# Nanobody substitutions at a proline-containing loop of a DUF3240 protein

A proline in a loop, flanked by helical residues, marked the binding site on the target, a DUF3240 domain-containing protein from Piscirickettsiaceae. The binder was a 121-residue nanobody. All structures and effects described here were predicted by a structural model and remain unverified by experiment.

Target sequence: MNSMPIFEHCLFRLQFDSELYDNVTDALLSYPQRELTFVALPVQAHTYPLESITEQVSGYKSKTLLEVTVHCNEARAIYQHLRGLLPNAALQLQLMPLLQPDWL

Starting nanobody: QVQLVESGGGSVQAGGSLRLSCAASGVTSSTYPLGWFRQAPGKQREFVAAINLKTGDLYYADSVKGRFTITRDNAKNTMYLQMDSLKPEDTAVYYCNALVILSGGRRKDYWGQGTQVTVSS

Predicted starting complex, target first:
């Protein structure tokens, strides 16, 4: 399989309650090994249970989906950094390898 | 304002030891990691070690794990890097670094002037 691309980078995707935005972004910005850059999207999450009156009226939770392109071998260290600063935050992580064609 | 002054650099034979010091002033609760980077001639500055002042967590680059130890003396606002089993590839200017997260979510890095470490074979 010598023609298969080598996956060097991963998409580090976090989903969390939007009220945690500043806490999560501050934690990411404080990663000591290098400066991380990211994009964030407000999302409407249809997940249960809906707990607040606002959520019960709207039918969704207000969450943020945040994505960082990272070196795949670094992803665990970044997640552990976040857990150390935010031990009680509900953070959903998805890690997805990225295709990096040599013609890009 | 954070100010950083490094000391303890010098020349040593391979296998030897050095201890770097970083005197830090102006460090606050918003100063998360305090750490060390190094830069060899013609290379990019690379991470060496850090301590998270909020959690006490320690971070090491893979290339220095088991050989370097970062510690802090809170009473003197001084960070130390004990460097053991030194190799010629450790030759670089070592910089103390402090990271501050400013209001509005902006990152600000503070750097010392650097201290030269030279390891001869």
């Amino acid at each position: 399989m010598n023609s298969m691309p080598i996956f060097e980078h991963c998409l580090f995707r976090l989903q969390f309650d939007s009220e945690l935005y500043d806490n999560v972004t501050d934690a990411l910005l404080s990663y000591p090994q290098r400066e991380l850059t990211f994009v964030a999207l407000p999302v409407q999450a249809h997940t249960y249970p809906l707990e607040s009156i606002t959520e019960q009226v709207s039918g969704y939770k207000s969450k943020t989906l945040l994505e960082v392109t990272v070196h795949c071998n670094e992803a665990r260290a970044i997640y552990q950094h976040l857990r150390g600063l935010l031990p009680n935050a509900a953070l959903q992580l998805q890690l997805m390898p990225l295709l990096q064609p040599d013609w890009l | 304002q954070v100010q950083l002054v490094e000391s303890g650099g010098g020349s040593v034979q391979a296998g030897g030891s050095l201890r770097l010091s970083c005197a830090a002033s102006g460090v606050t609760s918003s100063t998360y990691p305090l750490g060390w980077f190094r830069q060899a001639p013609g290379k990019q500055r690379e991470f060496v070690a850090a301590i998270n002042l909020k959690t006490g967590d320690l971070y090491y680059a893979d290339s220095v794990k088991g050989r370097f130890t970062i510690t802090r003396d809170n009473a003197k606002n001084t960070m130390y890097l004990q460097m053991d089993s030194l190799k010629p590839e450790d030759t670089a200017v070592y910089y103390c670094n402090a990271l501050v997260i400013l209001s509005g979510g902006r990152r600000k890095d503070y750097w010392g002037q650097g201290t030269q470490v030279t390891v001869s074979s």

Residues are numbered sequentially along each chain, without an antibody numbering scheme. Every substitution was made in the nanobody and compared with the reference, the best design up to that point.

## CDR2 near the proline loop

In trial 1, p.Ala50Leu was expected to hurt binding severely. The binder's Ala50, in CDR2, had rested against target Pro32, whereas the leucine variant could not be placed with confidence. A methyl group can sit very close to a proline ring, and the larger side chain probably lacked room.

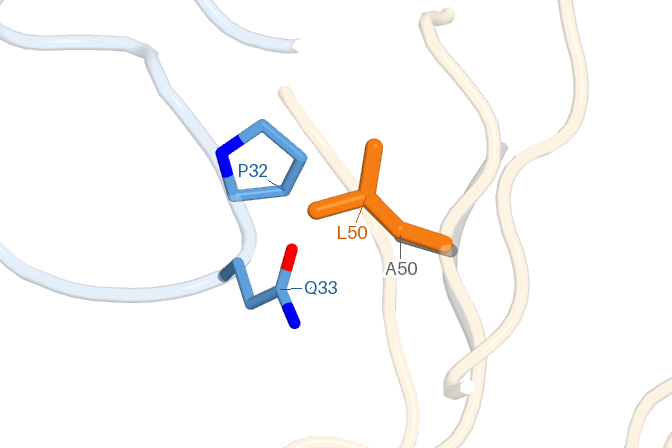
The p.Ala50Leu variant laid onto the reference pose near target Pro32 and Gln33, with the old side chain gray, the new one orange and target residues blue. Only one of the repeated predictions is pictured each time, with dashes for its possible hydrogen bonds; the discussion ignores those that don't recur across predictions.

Trial 2, p.Asp57Lys, was also expected to hurt greatly. Asp57 of CDR2 had only grazed target Gly84, yet reversing its charge left no reliable model of the complex. So faint a contact did not explain the loss.

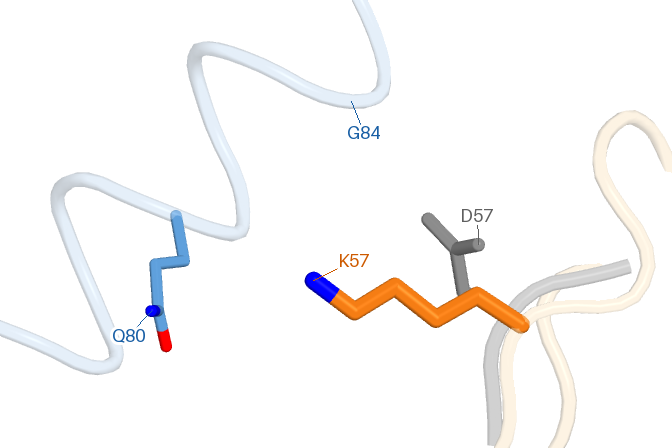
The p.Asp57Lys variant on the reference pose, beside target Gln80 and Gly84.

## CDR3 along the target backbone

Considerable harm was expected from p.Arg107Ile in trial 3. Arg107 of CDR3 had hydrogen-bonded to the backbone of target Leu29 and lain against target Glu35. With isoleucine, which is shorter and has no side-chain donor, the binding mode became uncertain.

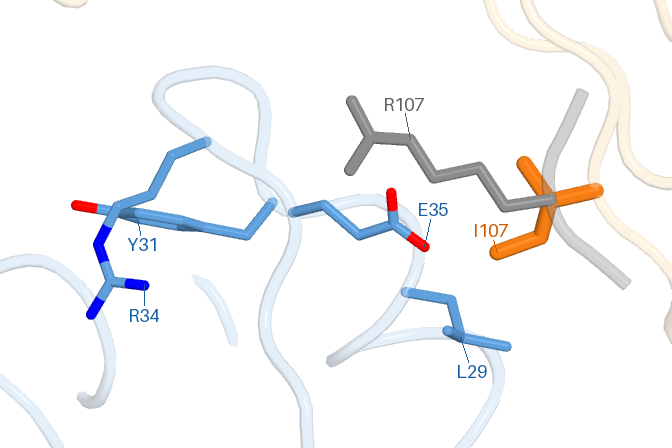
The p.Arg107Ile variant on the reference pose, with target Leu29, Tyr31, Arg34 and Glu35.

Trial 4 introduced p.Arg107Phe, which was likewise expected to hurt badly. No dependable pose emerged. An aromatic ring offered bulk, but neither a hydrogen bond to target Leu29 nor a positive charge beside Glu35.

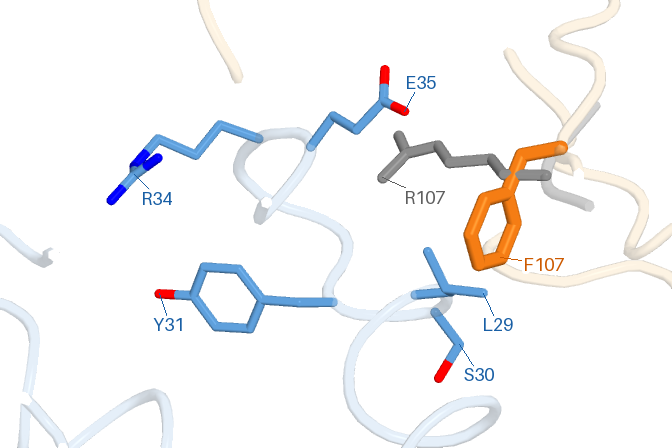
The p.Arg107Phe variant on the reference pose, with target Leu29, Ser30, Tyr31, Arg34 and Glu35.

## CDR2 against the helix bearing His81 and Leu85

In trial 5, p.Tyr59Phe was expected to hurt, by a clear but not drastic margin. Tyr59 of CDR2 had packed against target Pro32 and His81 and hydrogen-bonded to the histidine. Phenylalanine lacks only the hydroxyl, so the uncertain placement of this variant suggested that the hydrogen bond helped to position the binder.

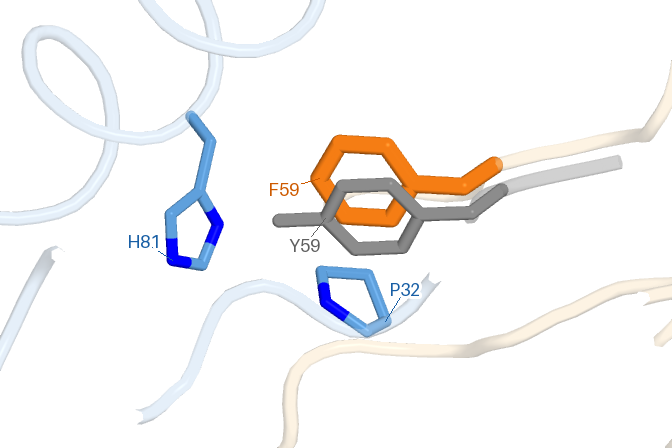
The p.Tyr59Phe substitution beside target Pro32 and His81.

The p.Thr55Trp substitution of trial 6 was expected to hurt substantially. Thr55 of CDR2 had leaned on target Leu85, and the tryptophan variant found no convincing orientation. Although an indole can pack well on leucine, it may have been too large this close to the helix.

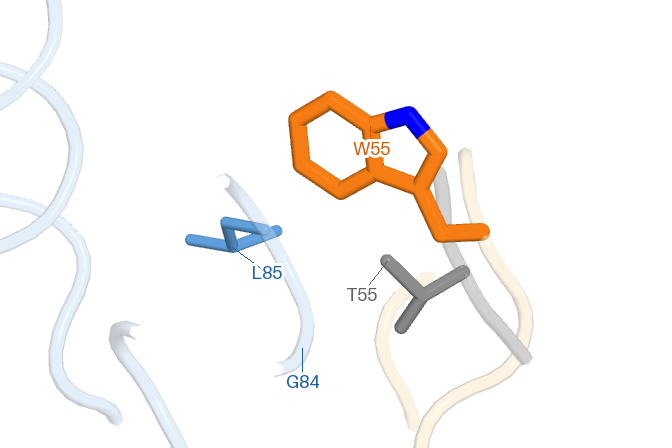
The p.Thr55Trp substitution beside target Gly84 and Leu85.

## CDR3 and CDR2 on either side of the site

Trial 7, p.Arg107His, was expected to do serious harm. The complex again lacked a trustworthy pose. Histidine can donate a hydrogen bond, but it is shorter than arginine and mostly neutral. Together, the three replacements suggested that meeting the target's Leu29 backbone and Glu35 called for a long, positively charged donor.

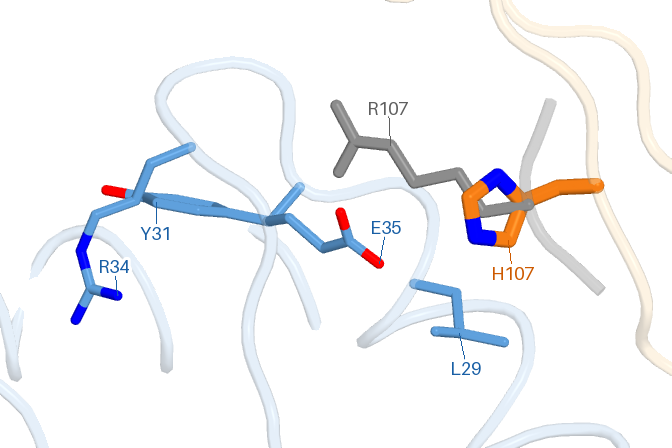
The p.Arg107His variant on the reference pose, with target Leu29, Tyr31, Arg34 and Glu35.

For p.Thr55Asp, in trial 8, the expectation was a large loss in binding. Threonine's contact with target Leu85 gave way to an unresolved pose. Aspartate is similar in size but would put a charge against a hydrocarbon side chain. Along with the tryptophan result, this pointed to a preference for a small, uncharged residue.

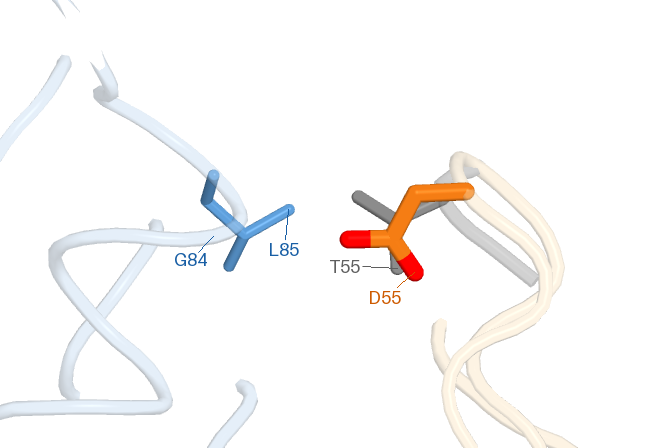
The p.Thr55Asp variant on the reference pose, near target Gly84 and Leu85.

## CDR3 over Leu29 and Ser30

In trial 9, p.Ile101His was expected to hurt markedly. Ile101 of CDR3 had covered target Leu29 and Ser30, while the histidine variant could not be positioned reliably. A flat, polar ring was presumably a poorer partner for the leucine than a branched aliphatic chain.

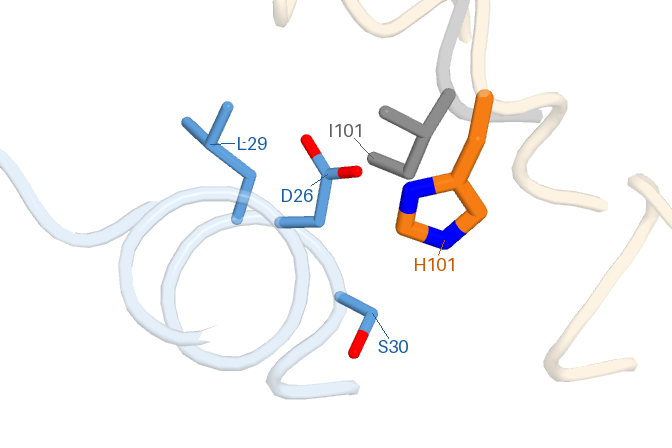
The p.Ile101His variant on the reference pose, with target Asp26, Leu29 and Ser30.

Trial 10, p.Leu99Val, was expected to help, and plainly so. Leu99 of CDR3 had pressed on target Ser30, whereas valine only brushed Leu29 and Ser30. Elsewhere, the binder's Tyr32 in CDR1 gained a contact with target Leu85, and its Arg107 began packing against target Leu29. The shorter side chain may have let these parts of the binder settle closer. This variant became the reference.

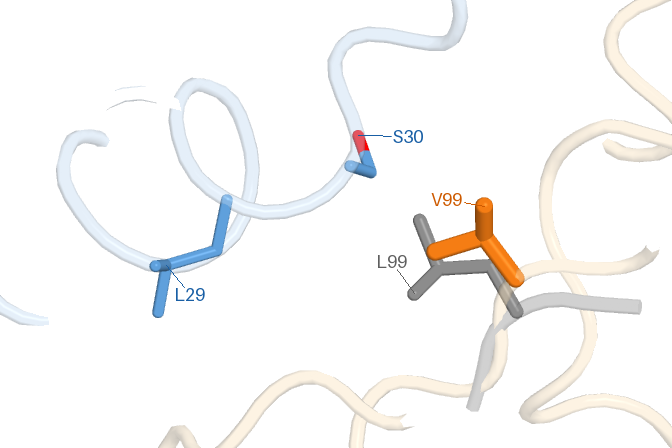
The p.Leu99Val substitution beside target Leu29 and Ser30.

## CDR2 and CDR3 around Pro32

In trial 11, p.Ala50Tyr was expected to hurt heavily. Where alanine had fitted against target Pro32, tyrosine yielded no credible complex. Aromatic rings often stack well on proline, but this position apparently had no more room for a ring than for leucine.

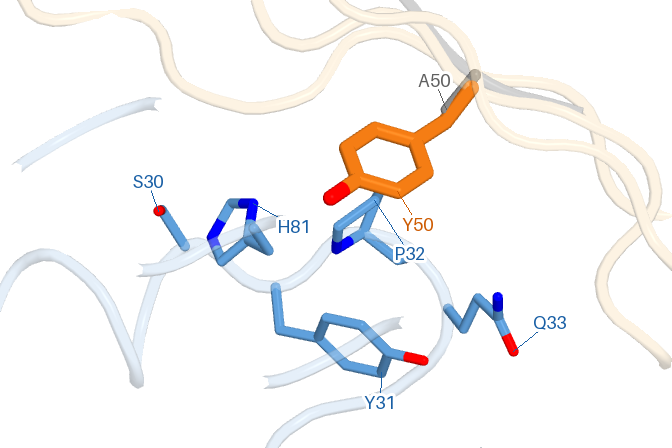
The p.Ala50Tyr variant on the reference pose, with target Ser30, Tyr31, Pro32, Gln33 and His81.

A steep decline was expected from p.Tyr59Met in trial 12. Tyrosine had spanned target Pro32 and His81, and without it the pose was in doubt. Flexible methionine supplied neither a flat ring nor a hydroxyl, which may explain why it fell further behind its reference than phenylalanine had.

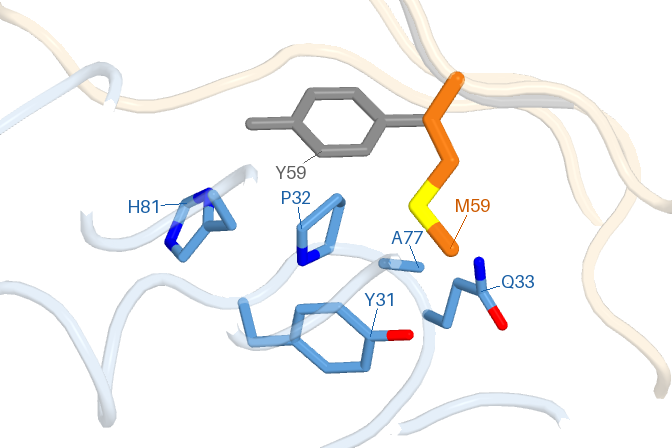
The p.Tyr59Met variant on the reference pose, with target Tyr31, Pro32, Gln33, Ala77 and His81.

Trial 13, p.Val99Gln, was expected to hurt sharply. Valine had touched target Leu29 and Ser30 only lightly, yet the glutamine variant had no well-defined placement. With valine ahead of leucine and glutamine far behind valine, the position seemed to favor a compact, nonpolar side chain.

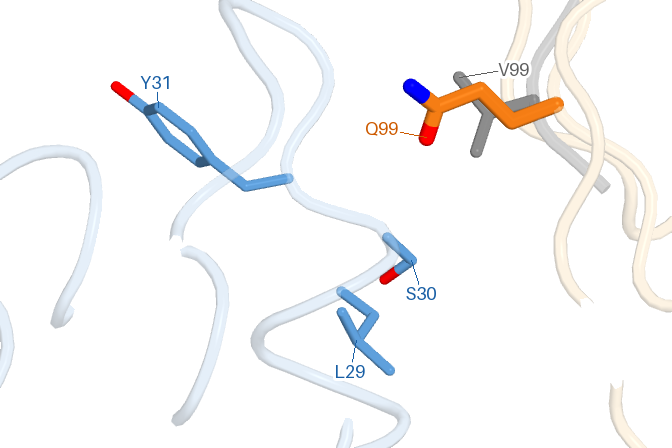
The p.Val99Gln variant on the reference pose, with target Leu29, Ser30 and Tyr31.

The p.Asn52Met substitution of trial 14 was expected to help greatly. Asn52 of CDR2 had scarcely reached target His81 and Leu85, whereas methionine packed against both Pro32 and Leu85. A longer, flexible, nonpolar chain plausibly bridged the hydrophobic surfaces of loop and helix. The gain came despite the loss of a contact between framework Phe37 and target Gln33, and of a hydrogen bond from the binder's Arg107 to the backbone of target Arg34. The new reference carried both Met52 and Val99.

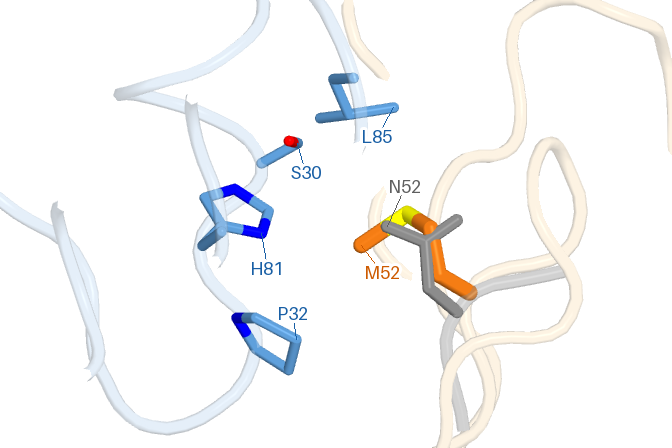
The p.Asn52Met substitution among target Ser30, Pro32, His81 and Leu85.

In trial 15, p.Tyr59Leu was expected to hurt considerably. Leucine kept the contact with target Pro32 but lost tyrosine's packing and hydrogen bond with His81. The binder's Met52 now touched that histidine, evidently without making up the difference. All three replacements of Tyr59 lacked its hydroxyl, and the two that also lacked its ring showed the larger losses.

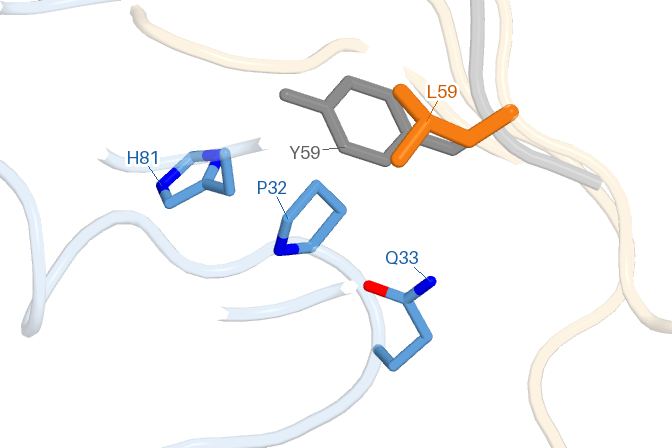
The p.Tyr59Leu substitution beside target Pro32, Gln33 and His81.

Trial 16 repeated p.Ala50Leu on the current reference, where it was again expected to hurt severely. Alanine's close contact with target Pro32 gave way to an unreliable pose, suggesting that Met52 and Val99 had not opened room for a larger residue.

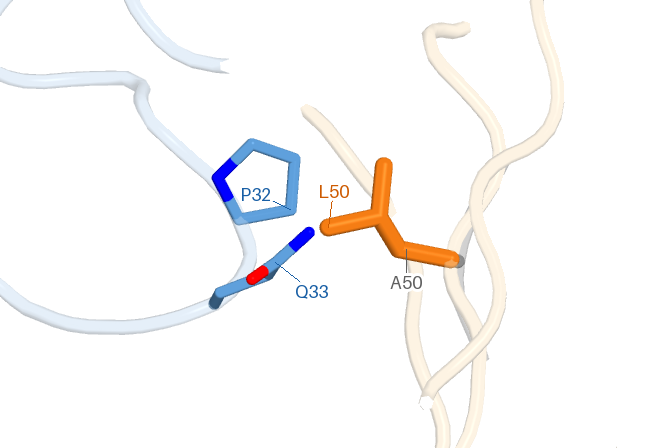
The p.Ala50Leu variant on the pose of the updated reference, near target Pro32 and Gln33.

## The complete interface

The best design overall was p.Asn52Met/p.Leu99Val. It was expected to bind far better than the starting nanobody, although its modelled interface was only moderately confident.

Final nanobody: QVQLVESGGGSVQAGGSLRLSCAASGVTSSTYPLGWFRQAPGKQREFVAAIMLKTGDLYYADSVKGRFTITRDNAKNTMYLQMDSLKPEDTAVYYCNAVVILSGGRRKDYWGQGTQVTVSS

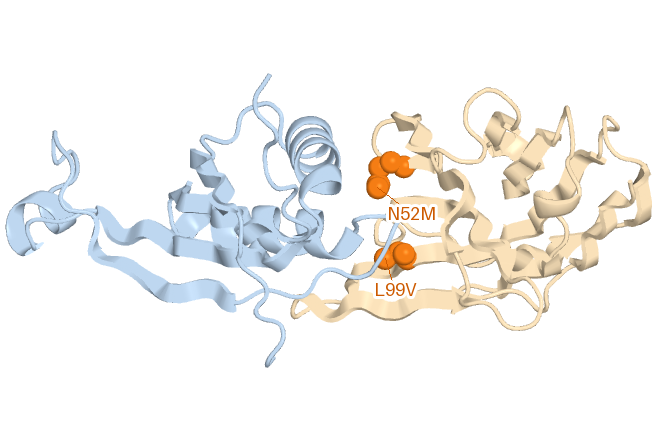
The whole final complex, with the target pale blue, the binder pale orange and the substituted Met52 and Val99 side chains as orange spheres.

The predictions favored a binder that closely surrounded target Pro32. This took a very small residue at binder position 50, a flexible hydrophobic methionine at 52 that also reached target Leu85, and a tyrosine at 59 whose hydroxyl could bond to target His81. The binder's Pro33 and Phe47 completed the enclosure, and its Tyr32 and Lys54 lay against target Leu85, though none of these four was varied. Small, uncharged threonine was preferred at 55 and aspartate over lysine at 57.

In CDR3, the predictions favored compact valine at 99 and aliphatic isoleucine at 101, the latter over target Asp26, Leu29 and Ser30. Arginine was preferred at 107, where it bonded to the backbone of target Leu29 and Tyr31 and lay beside Glu35. The binder's Asp109 sat near that same glutamate, a possible repulsion that went untested. The changes to avoid, by these predictions, were added bulk at 50 or 55, a negative charge facing target Leu85, polar side chains at 99 or 101, and loss of the hydrogen-bonding side chains at 59 and 107.